# Editing an antibody Fv against a cold-shock domain protein

The target was a cold-shock DNA-binding domain protein from the Terrabacteria group.

Target sequence: MGRQNGTIKWYNFNKGYGFITREDETEIFVSYRSIEGNGYADLREGQKVSFDVETGQKGLEAVRVRVLD

Starting Fv, with heavy (HC) and light (LC) chains each numbered sequentially: VH: QVQLVQSGSELKKPGASVKVSCKASGYTFTDYAINWVRQAPGQGLEWMGWILVDLGKPTYAQGFTGRFVFSLDTSVSTAYLQISSLKAEDTAVYYCARGPKLDDFDDSPEENKIVWGQGTTVTVSS VL: DIQMTQSPSTLSASVGDRVTITCRASQSVEDELAWYQQKPGKAPKLLIYKASSLQSGVPSRFSGSGSGTEFTLTISSLQPDDFATYYCQQLFSLPFTFGQGTKLEIK

Co-folded model of the target and the binder:
Amino acid sequence: MGRQNGTIKWYNFNKGYGFITREDETEIFVSYRSIEGNGYADLREGQKVSFDVETGQKGLEAVRVRVLD
Amino acid sequence: QVQLVQSGSELKKPGASVKVSCKASGYTFTDYAINWVRQAPGQGLEWMGWILVDLGKPTYAQGFTGRFVFSLDTSVSTAYLQISSLKAEDTAVYYCARGPKLDDFDDSPEENKIVWGQGTTVTVSS
Amino acid sequence: DIQMTQSPSTLSASVGDRVTITCRASQSVEDELAWYQQKPGKAPKLLIYKASSLQSGVPSRFSGSGSGTEFTLTISSLQPDDFATYYCQQLFSLPFTFGQGTKLEIK
């Protein structure tokens, strides 16, 4: 199971999407639909997250995204 | 026409409950969030929280995490605010508001339009 | 929480005046800032979104500027219909806080 850790690069709360910087410094898209748990309000720049990767219509995206302490 | 129509004014006694409705029309209800905003008499606007309609997932501002519950009935495009154990300090006008479209990369002006309901006055008096 | 501070709290002006209302954020909100007009007994009405974009149907005498932590709403030539209370709101991070309001009164 290839879960990854990353850090929120930016997230637009009002539009419901943003990007995560992965450990290899590449970026991956995240949508509000893929965020799990109660940490939505904590998705500001610098927040640590864990996620799985899937291929969506516009390339790789983070899914099952959870806020880490 | 994008429209939010709220239920009528309520007069309640302390300890009662109230449920304010906010019926949406003219747009795809599940593509947006519904915000709830309080305005106490003579005071400014206070963001209470929102509900992500597609997910049914509410977020509450601090101070609104107890007696305040946001809910939905998507079959009739309606959002609800329920306040339990009413206190005199809950006397206010309560607004619902639709924000910009979620997951919208095109930044359409129509879809960035923030639309307010007309407000529901809740008065809590013994 | 991001605190939004408006100035002035009350502004007295005459028809035809140019007026400016300022909103300051306690930390950067980028351009995610809206301005609203509210008249007594009415819901707020959106004037400006994304700091500087004029909402459809709003008179061109209204304009917004700024980014980061400091924003202004300008009315280039005040009309009788413009006497109201004005609010800013940041839409950058939750909670989406409002400024305390600026009441624009006739002089």
């Amino acid at each position: 199971m290839g879960r990854q850790n990353g850090t929120i690069k930016w997230y637009n709360f009002n539009k419901g999407y943003g990007f995560i910087t992965r450990e290899d410094e590449t970026e991956i898209f995240v949508s509000y639909r893929s965020i799990e748990g109660n940490g939505y309000a904590d998705l500001r720049e610098g927040q640590k997250v864990s996620f799985d990767v899937e291929t969506g219509q516009k390339g790789l995206e983070a899914v099952r995204v959870r806020v880490l302490d | 026409q994008v429209q939010l129509v709220q239920s009528g004014s309520e007069l309640k006694k302390p300890g009662a409950s109230v449920k304010v409705s906010c019926k949406a029309s003219g747009y795809t209800f599940t593509d947006y969030a519904i915000n709830w905003v309080r305005q106490a008499p003579g005071q400014g606007l206070e963001w209470m929280g929102w509900i992500l309609v597609d997910l049914g997932k509410p977020t509450y501002a601090q101070g609104f995490t107890g007696r305040f519950v946001f809910s939905l009935d998507t079959s009739v495009s309606t959002a609800y605010l329920q306040i339990s154990s009413l206190k005199a300090e809950d006397t206010a006008v309560y607004y619902c508001a639709r924000g910009p479209k979620l997951d919208d990369f095109d930044d359409s002006p129509e879809e960035n339009k923030i639309v307010w309901g007309q407000g529901t006055t809740v008065t809590v008096s013994s | 929480d991001i605190q939004m501070t408006q100035s002035p709290s009350t502004l007295s002006a005459s028809v035809g005046d140019r007026v400016t209302i300022t909103c300051r954020a306690s930390q950067s909100v980028e351009d995610e800032l809206a301005w609203y007009q509210q008249k007594p007994g009415k819901a707020p009405k959106l004037l400006i979104y994304k700091a500087s974009s004029l909402q459809s149907g709003v008179p061109s005498r209204f304009s917004g500027s700024g980014s980061g932590t400091e924003f202004t709403l300008t009315i280039s030539s005040l009309q009788p219909d413009d006497f109201a209370t004005y609010y800013c709101q940041q839409l950058f991070s939750l909670p989406f806080t409002f400024g305390q309001g600026t009441k624009l009164e006739i002089k």

Every structure and binding outcome here came from prediction, and nothing was measured.

## Step 1: HC 102, HC 104 and LC 96

Glutamate in place of HC Leu102, valine in place of HC Asp104 and tyrosine in place of LC Phe96 were together predicted to destabilize the complex severely. No reliable pose emerged. In CDR-H3, HC Leu102 had rested against target Lys15 and Tyr32, while HC Asp104 only grazed the target. In CDR-L3, LC Phe96 had met target Phe13. Burying a charge at HC 102 may have been costly, but the edits could not be separated. The starting Fv remained the working design.

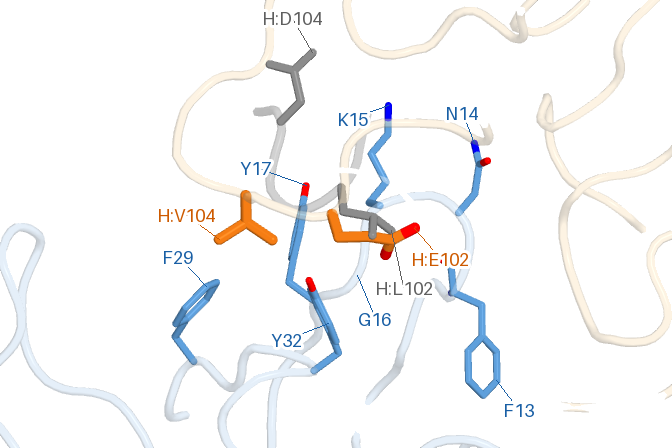
Glutamate at HC 102 and valine at HC 104 near target Lys15, Tyr17 and Tyr32, with old side chains gray, new ones orange and target residues blue. Here and below, any dashes link polar atoms that lie close in one sampled model; the text goes by what most predictions agree on, which may be fewer bonds.

## Step 2: HC 54

With tryptophan in place of HC Asp54, computed binding went down sharply. This CDR-H2 aspartate had formed a salt bridge with target Arg33. Tryptophan instead leaned on target Tyr32 and Arg33, and LC Ser93 lost touch with target Phe13. The large ring may have shifted the fit while also removing a favorable charge pair.

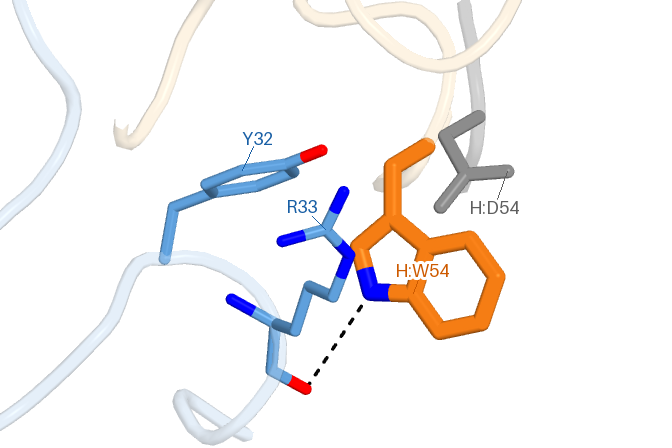
Tryptophan at HC 54 beside target Tyr32 and Arg33.

## Step 3: HC 104 and LC 94

Serines in place of HC Asp104 and LC Leu94 ranked lower than the working design. HC Ser104 gained a backbone hydrogen bond with target Lys15, but HC Asp107 lost its salt bridge to that lysine. In CDR-L3, LC Leu94 had nestled against target Phe13, Tyr40 and Ala41, whereas serine made no lasting contact. A small polar group was probably a poor match for that hydrophobic patch.

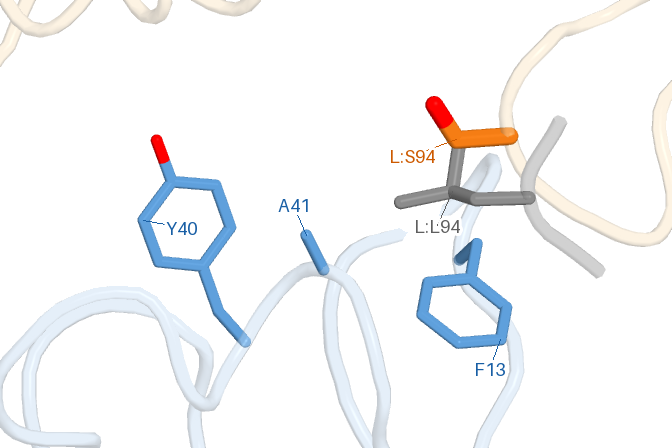
Serine at LC 94 with target Phe13, Tyr40 and Ala41.

## Step 4: HC 101, 103 and 104

Isoleucine in place of HC Lys101, tryptophan in place of HC Asp103 and glutamine in place of HC Asp104 were expected to reduce affinity greatly. HC 101 and 104 stayed peripheral. HC Asp103 had hydrogen-bonded to target Ser31 and paired with target Arg33. Tryptophan gave up those interactions, kept the backbone bond to target Lys15, and spread across target Tyr17, Phe29, Ser31 and Tyr32. It may have been too bulky, though it was never tried alone.

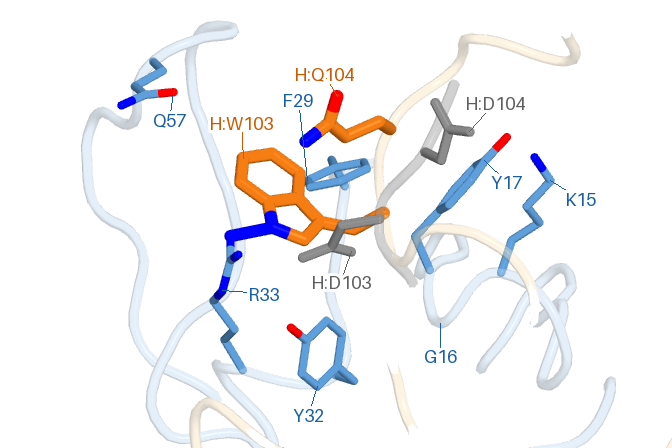
Tryptophan at HC 103 and glutamine at HC 104 near target Tyr17, Phe29, Tyr32 and Arg33.

## Step 5: HC 105 and LC 94

Leucine in place of HC Phe105, paired with serine in place of LC Leu94, was predicted to impair binding. HC Leu105 kept the phenylalanine's contacts with target Tyr17 and Phe29 and also touched target Phe19 and Lys58. LC Ser94 held only target Phe13, giving up Tyr40 and Ala41. Since step 3 shared this serine, it was the likelier cause.

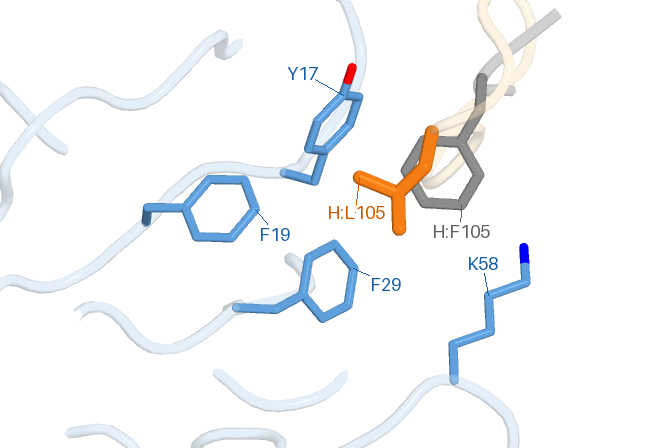
Leucine at HC 105 among target Tyr17, Phe19, Phe29 and Lys58.

## Step 6: LC 93

Valine in place of LC Ser93 was predicted to stabilize the complex, and this variant became the working design. Serine had touched target Phe13, and valine reached target Arg44 as well. Its methyl groups plausibly suited the aromatic ring and the arginine's hydrocarbon stem. Elsewhere, HC Trp50 gained contact with target Phe13 and LC Glu32 settled against target Asn12 and Asn14, although LC Leu94 left target Tyr40.

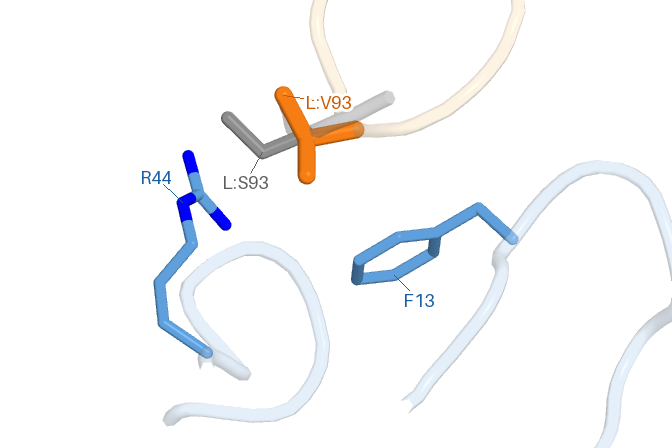
Valine at LC 93 with target Phe13 and Arg44.

## Step 7: HC 103, LC 53 and LC 92

Leucine in place of HC Asp103, asparagine in place of LC Ser53 and leucine in place of LC Phe92 ranked higher, and all were carried forward. HC Leu103 kept the backbone bond to target Lys15 and lay against target Tyr17, Ser31 and Tyr32. That nonpolar contact may have repaid the lost salt bridge to target Arg33. LC Leu92 preserved the contact with target Asn12 and the backbone bond to target Phe13, while LC 53 in CDR-L2 stayed off the interface. No edit could be credited individually.

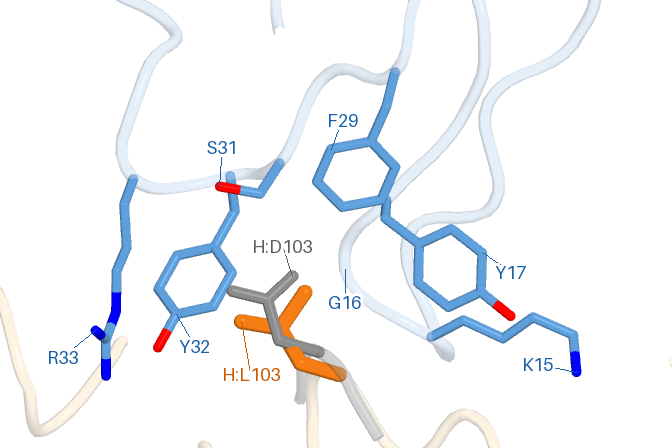
Leucine at HC 103 near target Lys15, Tyr17, Ser31 and Tyr32.

## Step 8: HC 101, HC 103 and LC 93

Computed binding fell steeply with glycine in place of HC Lys101, valine in place of HC Leu103 and lysine in place of LC Val93. The shorter HC Val103 lost the leucine's packing and backbone bond, merely brushing target Arg33. LC Lys93 only skimmed target Arg44, perhaps repelled by its like charge, and LC Leu94 lost a backbone bond to that arginine. HC 101 remained marginal, though glycine could have loosened the loop.

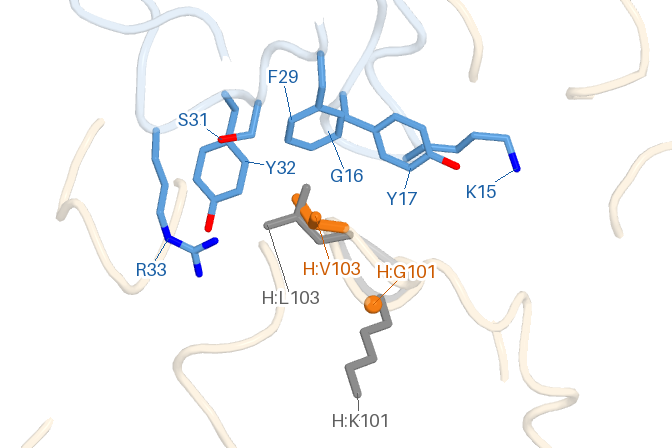
Valine at HC 103 and glycine at HC 101 near target Lys15, Tyr17, Tyr32 and Arg33.

## Step 9: HC 57 and 102

Arginine in place of HC Lys57 and phenylalanine in place of HC Leu102 were predicted to impair binding badly. The lysine, in CDR-H2, had lain along target Tyr40, and the leucine against target Tyr32. With no trustworthy pose for the variant, crowding by the aromatic ring was only a guess.

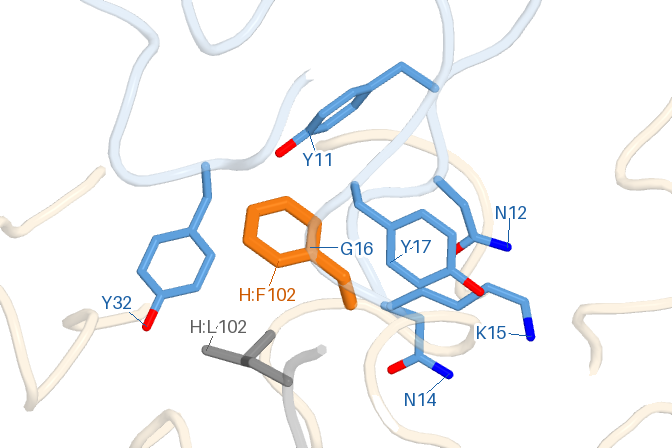
Phenylalanine at HC 102, overlaid on the earlier design's pose, near target Asn14, Lys15 and Tyr32.

## Step 10: HC 105 and LC 30

Methionine in place of HC Phe105 and glycine in place of LC Glu30 were expected to enhance affinity, and both joined the working design. Methionine covered target Tyr17 and Phe29 as phenylalanine had, and its flexible, sulfur-containing chain may have fitted those rings more easily. LC 30, in CDR-L1, made no stable contact before or after, but nearby LC Glu32 regained packing with target Asn14. The contacts did not reveal which edit mattered.

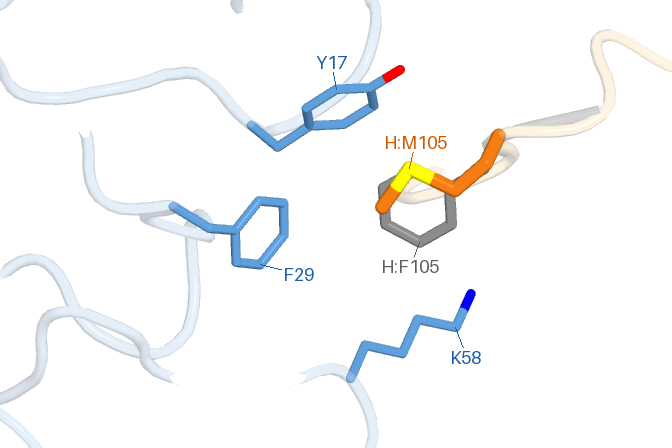
Methionine at HC 105 with target Tyr17, Phe29 and Lys58.

## Step 11: HC 102, LC 91 and LC 93

Phenylalanines in place of HC Leu102 and LC Leu91, with tyrosine in place of LC Val93, ranked far lower. The original residues had contacted target Tyr32, Asn14 and Arg44, respectively, and the variant could not be placed with confidence. Any of the rings might have been too large, but phenylalanine at HC 102 was shared with step 9.

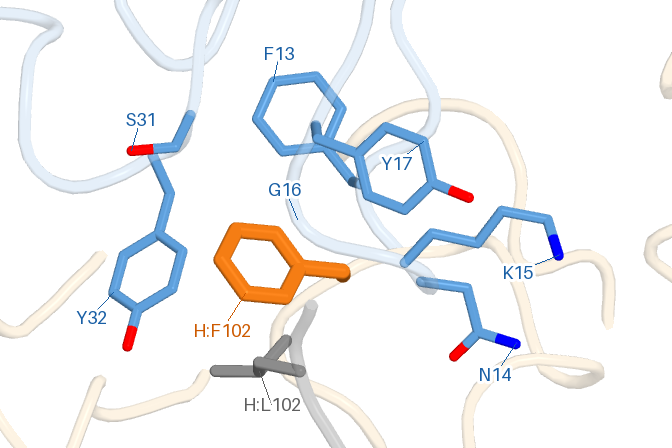
Phenylalanine at HC 102, superposed on the earlier design's pose, near target Lys15, Tyr17 and Tyr32.

## Step 12: LC 91, 92 and 96

Valine in place of LC Leu91, phenylalanine in place of LC Leu92 and tyrosine in place of LC Phe96 left computed binding about level, so they were not kept. LC Val91 retained a backbone bond to target Asn14 without the packing. LC Phe92 lost its hold on target Asn12 and only grazed target Phe13. LC Tyr96 stayed on target Phe13 and added a hydrogen bond to target Asn14, possibly offsetting those losses.

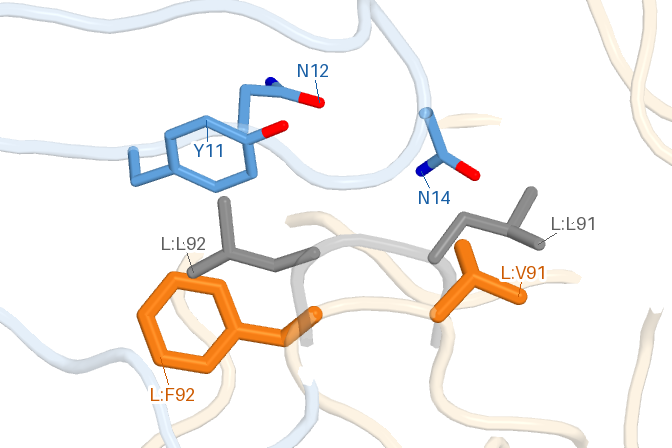
Valine at LC 91 and phenylalanine at LC 92 near target Tyr11, Asn12 and Asn14.

## Step 13: HC 54, HC 57 and LC 91

The ranking hardly moved with serine in place of HC Asp54, methionine in place of HC Lys57 and arginine in place of LC Leu91, and the working design stood. HC Ser54 still hydrogen-bonded to target Tyr32 but lost the salt bridge to target Arg33. HC Met57 stayed on target Tyr40 without the bond to target Ile35's backbone. LC Arg91 added a hydrogen bond to target Asn14. Unless that compensated, the salt bridge was dispensable, pointing to bulk as the problem in step 2.

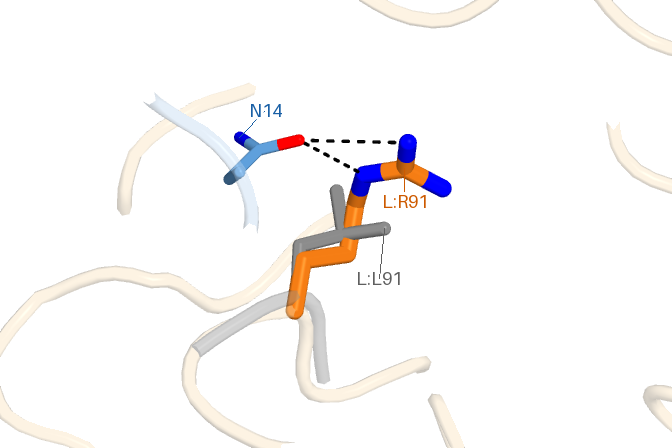
Arginine at LC 91 beside target Asn14.

## Step 14: HC 102 and LC 92

Valine in place of HC Leu102 and phenylalanine in place of LC Leu92 were predicted to destabilize the complex strongly. HC Val102 still touched target Tyr32, though HC Leu103 slipped off target Ser31. LC Phe92 kept the leucine's contacts and added target Tyr11. These modest changes explained little. Because LC Phe92 had been tolerated in step 12, suspicion fell on the shorter valine.

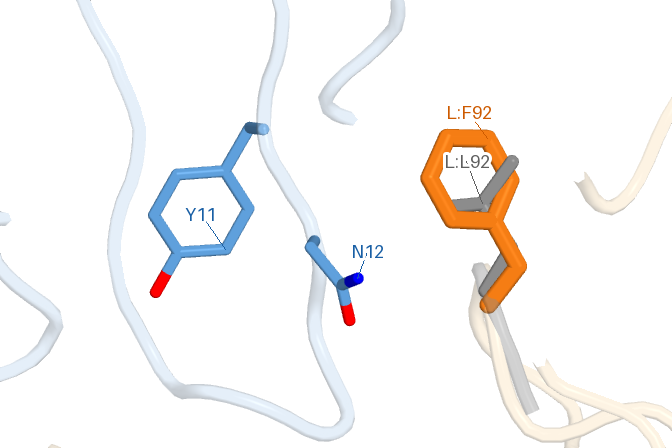
Phenylalanine at LC 92 with target Tyr11 and Asn12.

## Step 15: LC 92

Aspartate in place of LC Leu92 was expected to reduce affinity. The contact with target Asn12 and the backbone bond to target Phe13 disappeared, and LC Glu32 lost its hydrogen bond to target Asn14. Step 12 had absorbed similar losses, so the added charge, which found no partner, may have contributed.

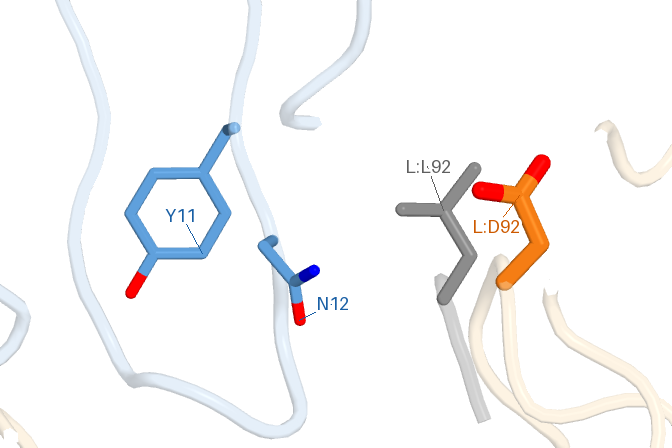
Aspartate at LC 92 near target Tyr11 and Asn12.

## Step 16: LC 91

Glycine in place of LC Leu91 made little difference to predicted binding and was not adopted. The backbone bond to target Asn14 survived, and LC Phe96 took over packing against that residue. The main chain apparently mattered more here than the side chain.

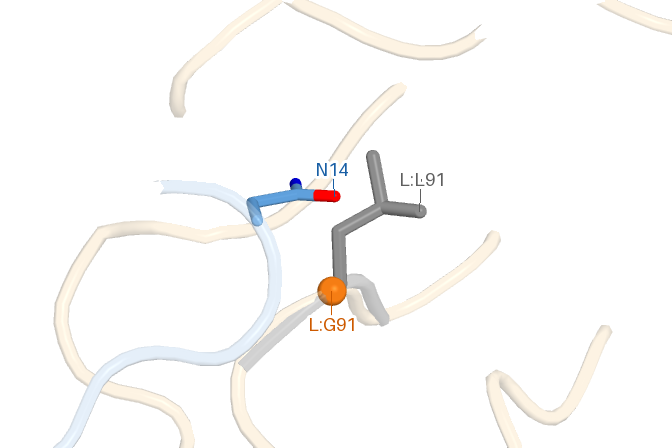
Glycine at LC 91 beside target Asn14.

## The resulting design

The best design came from step 10 and ranked far higher than the start, with a confidently predicted interface. It carried HC Leu103 and Met105, plus LC Gly30, Asn53, Leu92 and Val93.

Final sequence: VH: QVQLVQSGSELKKPGASVKVSCKASGYTFTDYAINWVRQAPGQGLEWMGWILVDLGKPTYAQGFTGRFVFSLDTSVSTAYLQISSLKAEDTAVYYCARGPKLLDMDDSPEENKIVWGQGTTVTVSS VL: DIQMTQSPSTLSASVGDRVTITCRASQSVGDELAWYQQKPGKAPKLLIYKASNLQSGVPSRFSGSGSGTEFTLTISSLQPDDFATYYCQQLLVLPFTFGQGTKLEIK

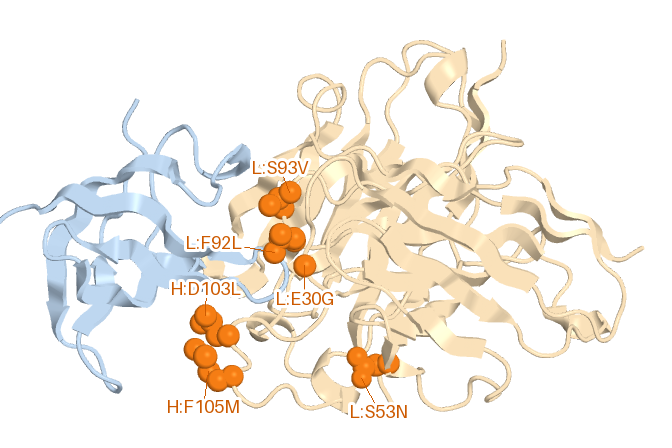
The whole final complex, with the target pale blue, the binder pale orange and side chains differing from the start as orange spheres.

## What this target wants from a binder

The predictions favored medium-sized hydrophobic side chains against the target's exposed aromatics. In CDR-H3, that meant HC Leu102 on target Tyr32, HC Leu103 on target Tyr17 and Tyr32, and HC Met105 on target Tyr17 and Phe29. Every variant that replaced HC Leu102 ranked far lower, though each carried other edits.

In CDR-L3, the models favored valine at LC 93 by target Arg44, leucine at LC 94 on target Phe13 and Ala41, and a nonpolar residue at LC 92. Backbone hydrogen bonds from LC 92, LC 91 and HC 103 gripped target Phe13, Asn14 and Lys15, supported by LC Glu32 and HC Asp107. LC 91 accepted varied side chains, and HC 54 appeared to suit a small polar one.

The clearest things to avoid were tryptophan at HC 54 and aspartate at LC 92, each unfavorable on its own. Combined edits also argued against serine at LC 94, lysine at LC 93, and tryptophan or valine at HC 103, although both of those HC 103 variants also lacked HC Lys101.